A glutamine on one helix of the target, Protein S100-B-like isoform X2 from Salmoninae, offers a polar amide right beside a stretch of methionine, phenylalanine and leucine side chains. A 92-residue minibinder is modelled against this mixed surface. Every structure and binding outcome here is computed, and none is measured.

Target sequence: MTDLESSLATIMEVFHRYAEKEGDKHKLKKSELKDLINEELPALTGQVKDQATMDSLMESLDTDGDSELDFQEFMTFVTMKSCDVYP

Starting binder: SSKILMKRIRRLIDEIEKQFKEIKKLVKKVVDGDIDKDKRRFFRDFVGAQIDVHEIQIPKLKNMPKSKERNDLIKRSKKLIKKFKKLKKKLN

Structure prediction before any mutation:
Amino acid sequence: MTDLESSLATIMEVFHRYAEKEGDKHKLKKSELKDLINEELPALTGQVKDQATMDSLMESLDTDGDSELDFQEFMTFVTMKSCDVYP
Amino acid sequence: SSKILMKRIRRLIDEIEKQFKEIKKLVKKVVDGDIDKDKRRFFRDFVGAQIDVHEIQIPKLKNMPKSKERNDLIKRSKKLIKKFKKLKKKLN
């Protein structure tokens, strides 16, 4: 298993674990995304505590307006944010 | 500033170009192998995300002052989009 393959498997597993807590196991609700970011990606985003920041983030990522993120939308966010954060 | 944003976009494009050969190998494994339906969907969505990232960045680059580097990054982004769309079709 390559480093890239291992990394992708880990990201998929983390996404699934948070998405399956409630509702559609293939999509993240706003609350699940907040938990995932704060618990698993603190270096990427810092802690997200205020509701207005979460509302803005979710609105910018949610392309179909259902207030949930699929894996593609989540990966787009992670990829873009990693560009901003990591040297 | 536009210089900081351009530098960040350049590094993202550099990294994705560097990883493209391995990404292509992973897609081939998924297409040829006994990967279950859920894992195939996640790989398809991962490839789709790469397309989305570059489609989002092109307008940002076009809003910058014209320069050789800006034009190069737009060209490279469009090339990556074409490459990833081809890969995504294999995962349908």

The binder's second helix runs past that glutamine, target Q72, and covers the hydrophobic patch, while its first helix reaches both ends of the target chain. Each trial mutates the parent sequence, meaning the best design so far, and is compared with it. Residues belong to the binder unless marked as the target's.

The first trial examines E22F, and the result is a large predicted loss of binding. In the parent, E22 on the first helix hydrogen-bonds to target T2 and rests against target T2 and L4. Phenylalanine removes the polar group and adds a rigid ring, which may be too bulky here. The variant cannot be placed reliably, so this remains an inference.

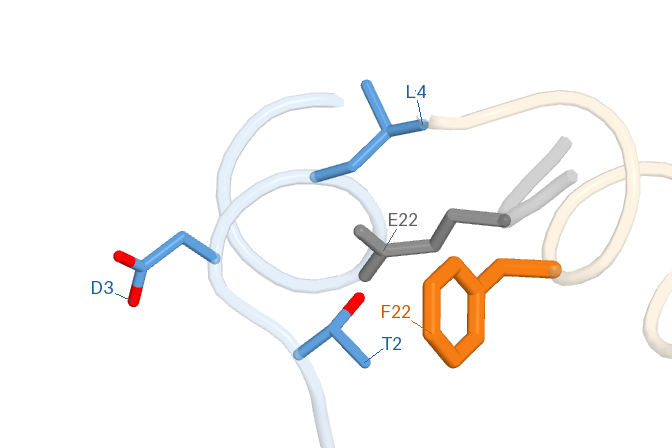
E22F near target T2, D3 and L4, with the old side chain in gray, the new one in orange and target residues in blue. Here and below, any dashes link polar atoms that lie close in one sampled model; only those that persist from model to model count as bonds in the text.

With R8K, D45Y, G48Q and I56Y, the modelled association seems to deteriorate sharply. The original residues touch target D84 (R8), F71 and Q72 (D45), Q72 (the G48 backbone) and M80 (I56). Three mutations enlarge side chains on the second helix, so crowding is plausible, but no trustworthy complex emerges to show it.

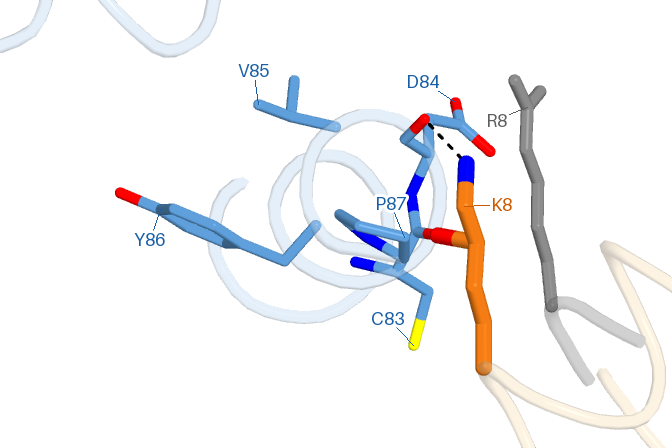
R8K beside target residues C83 to P87.

On this prediction, Q19E, L26H, V53Q and Q57K would make binding much weaker. Q19 and Q57 only graze the target, whereas L26 lies against target L4 and E5, and V53 against target T76, T79 and M80. Making those two hydrophobic residues polar may be the costly part, although the variant's placement is too uncertain to tell.

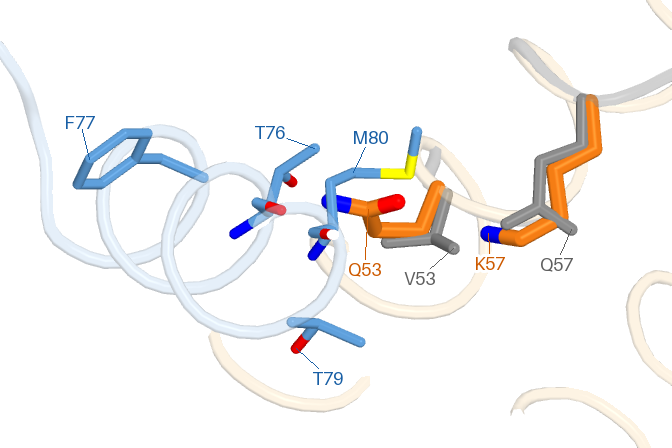
V53Q and Q57K laid onto the earlier design's pose, with target T76, F77, T79 and M80.

G48R in the binder is expected to lower affinity for the target. The glycine backbone hydrogen-bonds to target Q72, while arginine merely leans on it. Elsewhere, R8 gains a salt bridge to target D84 and R11 loses contact with target P87. A long side chain probably disturbs the helix's close approach to the glutamine.

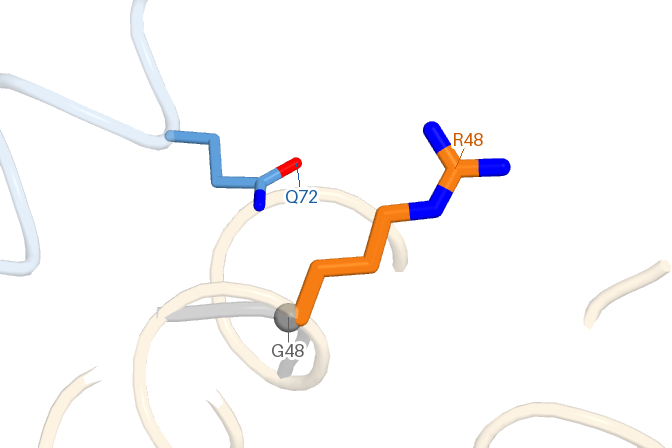
G48R beside target Q72.

Next come L26M, D52V and V53F. Predicted verdict: a large loss. Valine cannot reproduce the hydrogen bond from D52 to target Q72, phenylalanine may overfill the space V53 occupies, and methionine is more flexible than the leucine by target L4. Without a dependable structure, these effects cannot be separated.

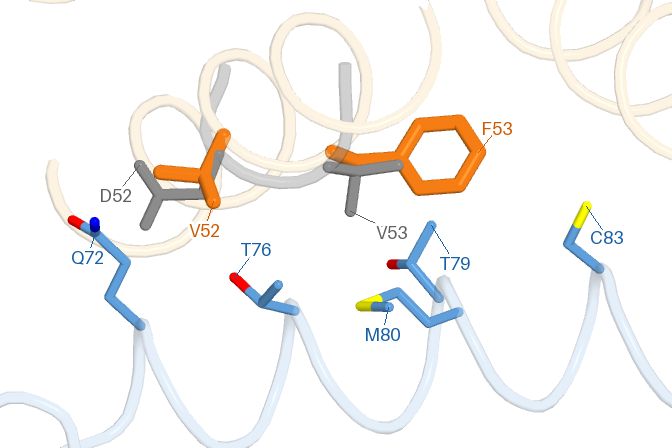
V53F and D52V with target Q72, T76, T79, M80 and C83.

For the F42Y variant, computed binding shows a gain over the parent sequence. The ring on the second helix still sits against target M12, F15 and F71, and its new hydroxyl hydrogen-bonds to target H16. The likely benefit is a polar contact added without giving up hydrophobic packing. F42Y is carried forward.

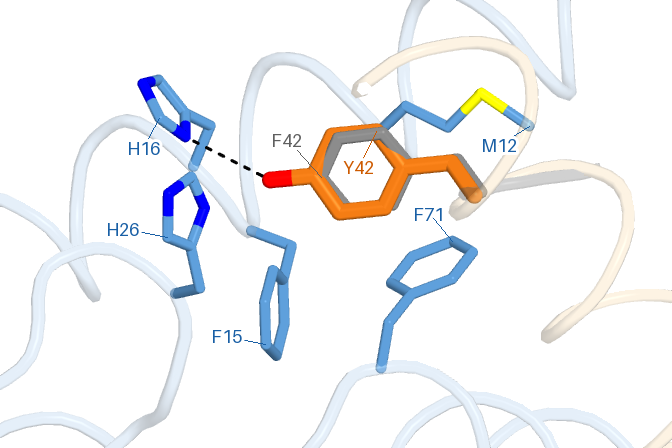
F42Y among target M12, F15, H16, H26 and F71.

With R11W, D45Q and A49S, the predicted association seems to improve. Position 11 exchanges contact with target P87 for a broad indole against target C83 and Y86. Q45 keeps its predecessor's neighbours, target F71 and Q72, as does S49 with target Q72, M75 and T76. Y42 now also reaches target H26, and Q50 hydrogen-bonds to target T79. Aromatic packing and the removal of a charge beside a phenylalanine could each help, but neither is isolated. All three mutations join the parent sequence.

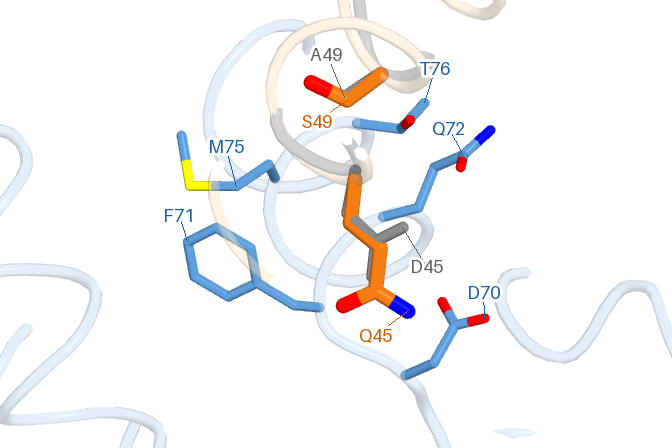
A49S and D45Q with target D70, F71, Q72, M75 and T76.

W11L, K29N, F43I and S49L would, on this prediction, make binding far weaker. They remove the indole by target Y86, the charge that pairs with target E5 and the ring on target M12, and they enlarge a small residue facing target M75. The model settles on no clear arrangement, so any of these could be responsible.

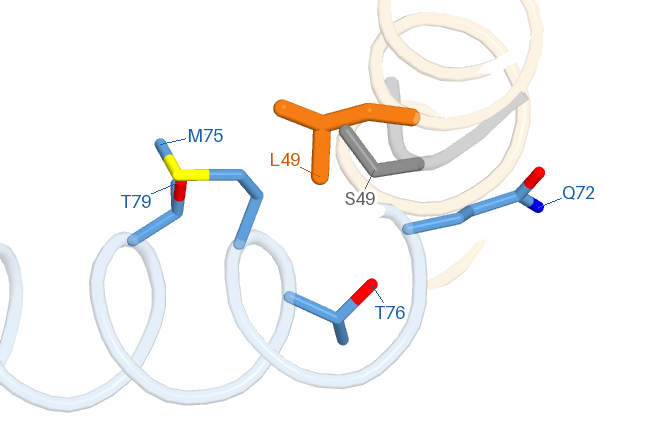
S49L with target Q72, M75, T76 and T79.

Together, F43H, Q45M, F46E and Q50M are expected to lower affinity greatly. In the parent, F43 touches target M12, Q45 touches target F71 and Q72, and Q50 hydrogen-bonds to target T79. F46 covers target L8 and M75, where a carboxylate would shed water without finding a partner. That makes F46E the chemical suspect, though the variant has no reliable pose to inspect.

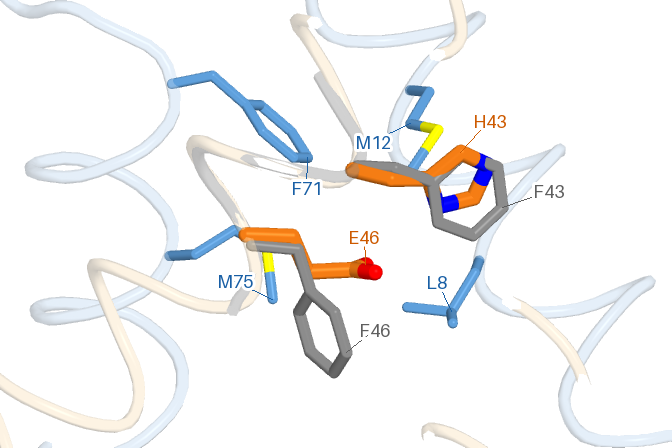
F46E and F43H laid onto the earlier design's pose, with target L8, M12, F71 and M75.

The next trial combines Y42M, V53S and K88S. Predicted verdict: a loss. M42 retains target M12 and F71 but gives up target F15, H16 and H26, and D38 also loses hold of target H26. S53 keeps only target T79, and position 88 on the third helix loses its faint contact with target Q72. The smaller side chains appear to cover the site less fully.

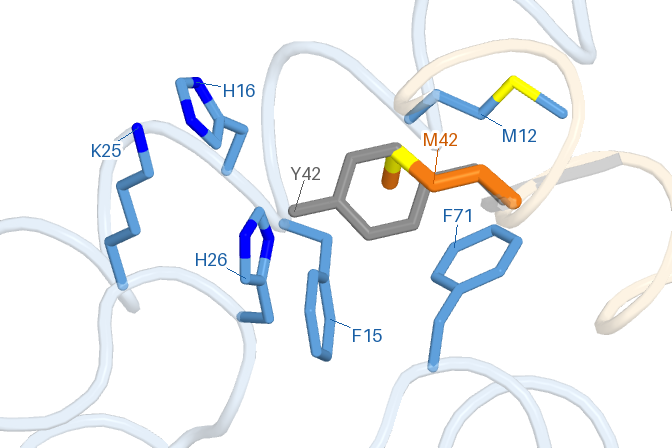
Y42M with target M12, F15, H16, K25, H26 and F71.

Binding is modelled for E22A, Q45L, D52A and I56V, and the result is a large loss relative to the parent sequence. L45 still meets target F71 and Q72, and position 56 stays marginal. The alanines, however, drop the hydrogen bonds to target T2 and Q72. G48 loses its bond to target Q72 too, and D38 and Y42 lose interactions with target H26. The combined loss of polar contacts is a plausible cause.

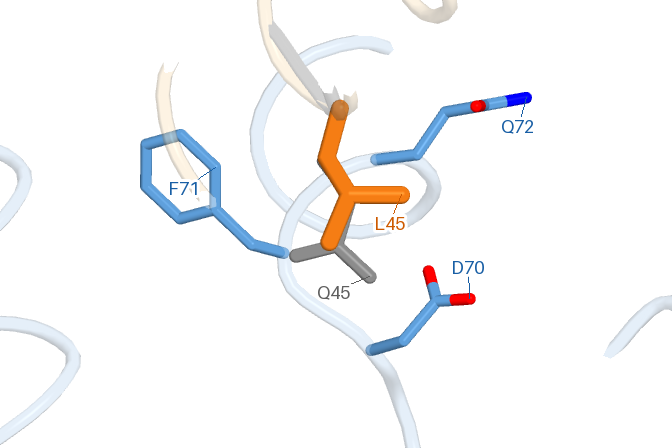
Q45L with target D70, F71 and Q72.

With K29R, the computed association seems to hold. Arginine preserves lysine's salt bridge to target E5, suggesting that either positive group serves. The G48 backbone bond to target Q72 disappears without evident cost, so that bond alone may not be decisive. The parent sequence keeps K29.

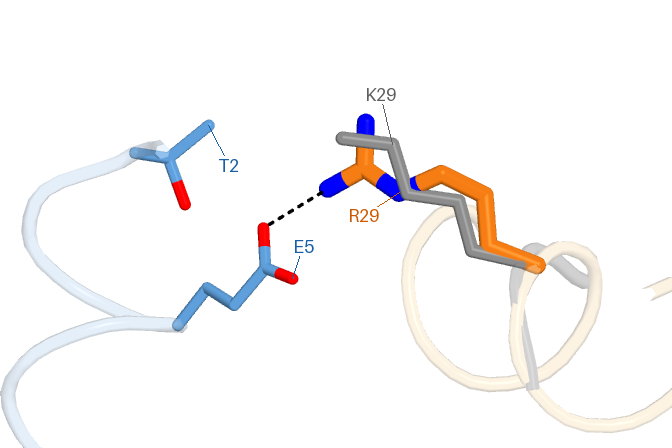
K29R near target T2 and E5.

On this prediction, Y42S, G48S and K88Q would make binding weaker. S42 reaches only target M12 and F71, S48 touches target Q72 without the backbone hydrogen bond, and Q88 has no lasting contact. D38 also loses its hydrogen bond to target H26. The resemblance to the Y42M trial points toward the missing tyrosine, though both trials include other mutations.

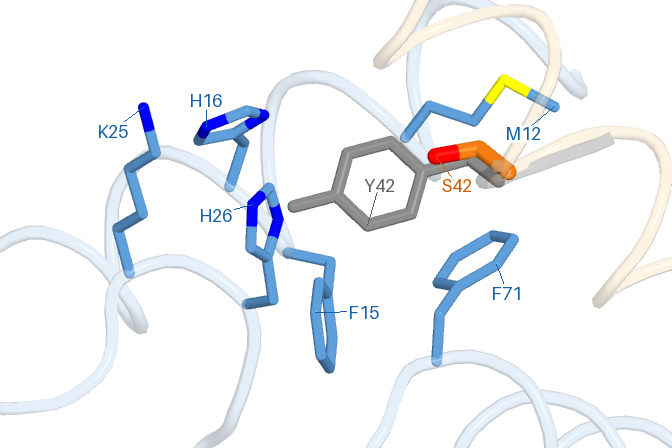
Y42S with target M12, F15, H16, K25, H26 and F71.

I4L is expected to leave affinity for the target intact. Neither isomer makes a persistent target contact from this end of the first helix. E22 comes close to the like charge of target E5, with no apparent penalty. The mutation is not kept.

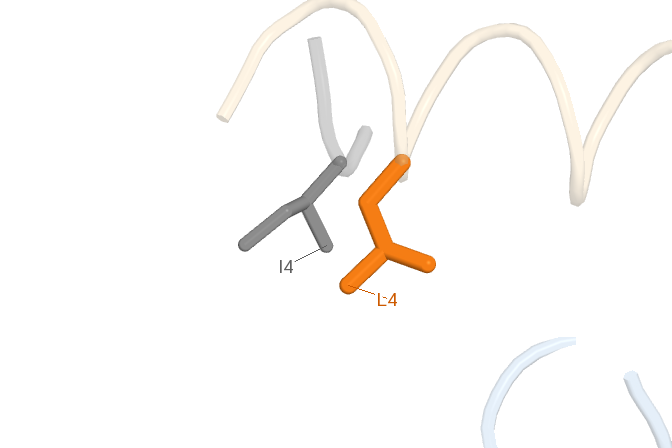
I4L, with no target residue near enough to be drawn.

Now consider K7R, F43H, Q50M and Q57H. Predicted verdict: a gain. R7 hydrogen-bonds to the backbone of target P87, where lysine had no stable contact. R8 trades its salt bridge with target D84 for hydrogen bonds to the backbone of target D84 and Y86, and rests against the latter. H43 stays on target M12 and H57 on target M80, while M50 gives up the hydrogen bond to target T79.

Arginine is well suited to bonding with backbone oxygens, so a better grip on the target's tail may explain the gain, though no mutation is tested alone. F43H and Q50M also appeared alongside F46E, which strengthens the suspicion against that glutamate. All four mutations are carried forward.

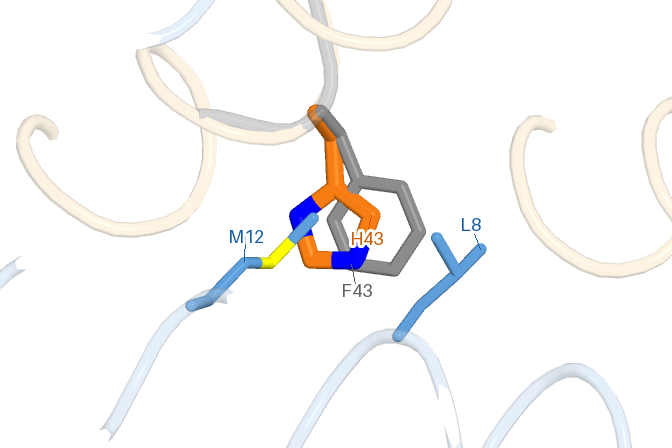
F43H near target L8 and M12.

For E22Q, R41K and K60E, predicted binding shows a loss relative to the parent sequence. R41 hydrogen-bonds to and lies against target H26, which the shorter lysine fails to hold. Position 22 stays peripheral, and position 60 loses a glancing contact with target M80. R7 and R8 also lose their bonds to the target's backbone, and a restored salt bridge from R8 to target D84 and a contact from W11 to target P87 apparently do not compensate.

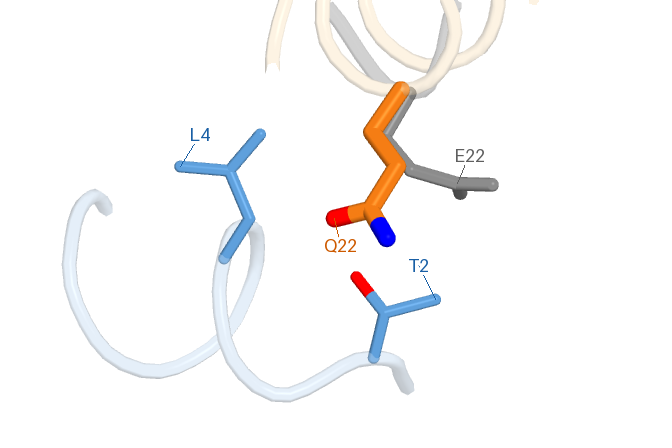
E22Q near target T2 and L4.

With E22I, the modelled association seems to hold. Isoleucine settles against target T2 and L4, which E22 only brushes in this parent, and Q19 gains contact with target L4. The contacts do not explain why this extra packing brings no gain. Glutamate is evidently dispensable in this background, so the earlier E22F result may reflect size or shape. The parent sequence is unchanged.

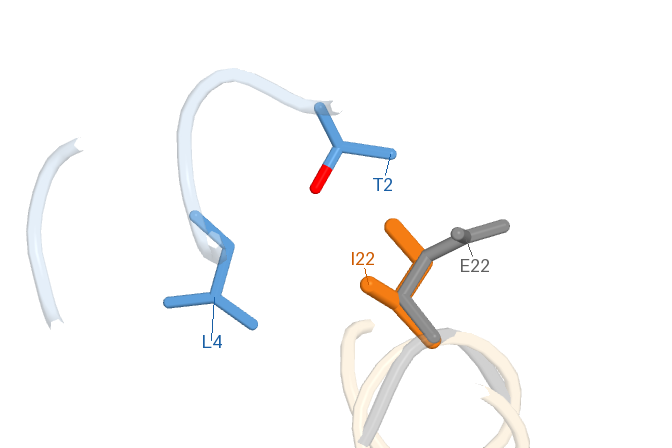
E22I near target T2 and L4.

On this prediction, W11Y, Q45L and F46Y would make binding much weaker. They shrink the ring against target C83 and Y86, remove the amide beside target F71 and Q72, and add a hydroxyl by target L8 and M75. Unlike the hydroxyl of Y42, this one may find no polar partner. However, no credible pose is available, and Q45L also figured in an earlier large loss, so the cause stays open.

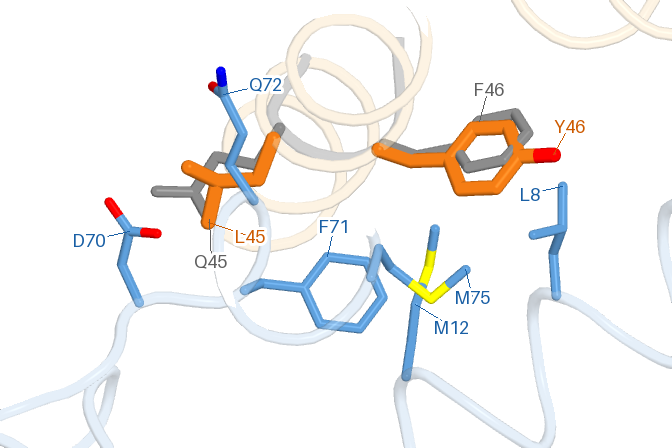
F46Y and Q45L laid onto the earlier design's pose, with target L8, M12, F71, Q72 and M75.

The best design overall carries K7R, R11W, F42Y, F43H, D45Q, A49S, Q50M and Q57H, and is predicted to bind far better than the start, with a confidently modelled interface.

Final binder: SSKILMRRIRWLIDEIEKQFKEIKKLVKKVVDGDIDKDKRRYHRQFVGSMIDVHEIHIPKLKNMPKSKERNDLIKRSKKLIKKFKKLKKKLN

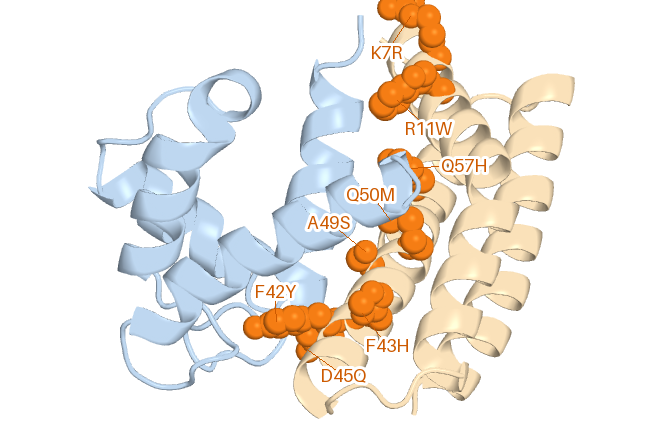
The final complex, with the target in pale blue, the binder in pale orange and side chains that differ from the start as orange spheres.

The predictions favor a second helix that covers the target's hydrophobic patch and bonds to its polar rim. The clearest preference is tyrosine at 42, with its ring on target M12, F15 and F71 and its hydroxyl at target H16. Combined mutations suggest keeping phenylalanine at 46 over target L8 and M75, and a compact hydrophobic residue such as valine at 53. Around target Q72, the favored design has glycine at 48, a small residue at 49, and polar Q45 and D52, while D38 and R41 hold target H26.

On the first helix, the predictions favor arginines at 7 and 8 and tryptophan at 11 along the target's tail, with either positive residue at 29 facing target E5. They disfavor phenylalanine at 22 and arginine at 48. Less certainly, because these mutations came in groups, they also argue against bulk at 49 or 53, polar groups at 46 or 53, and stripping away the hydrogen-bonding partners of target H26 and Q72.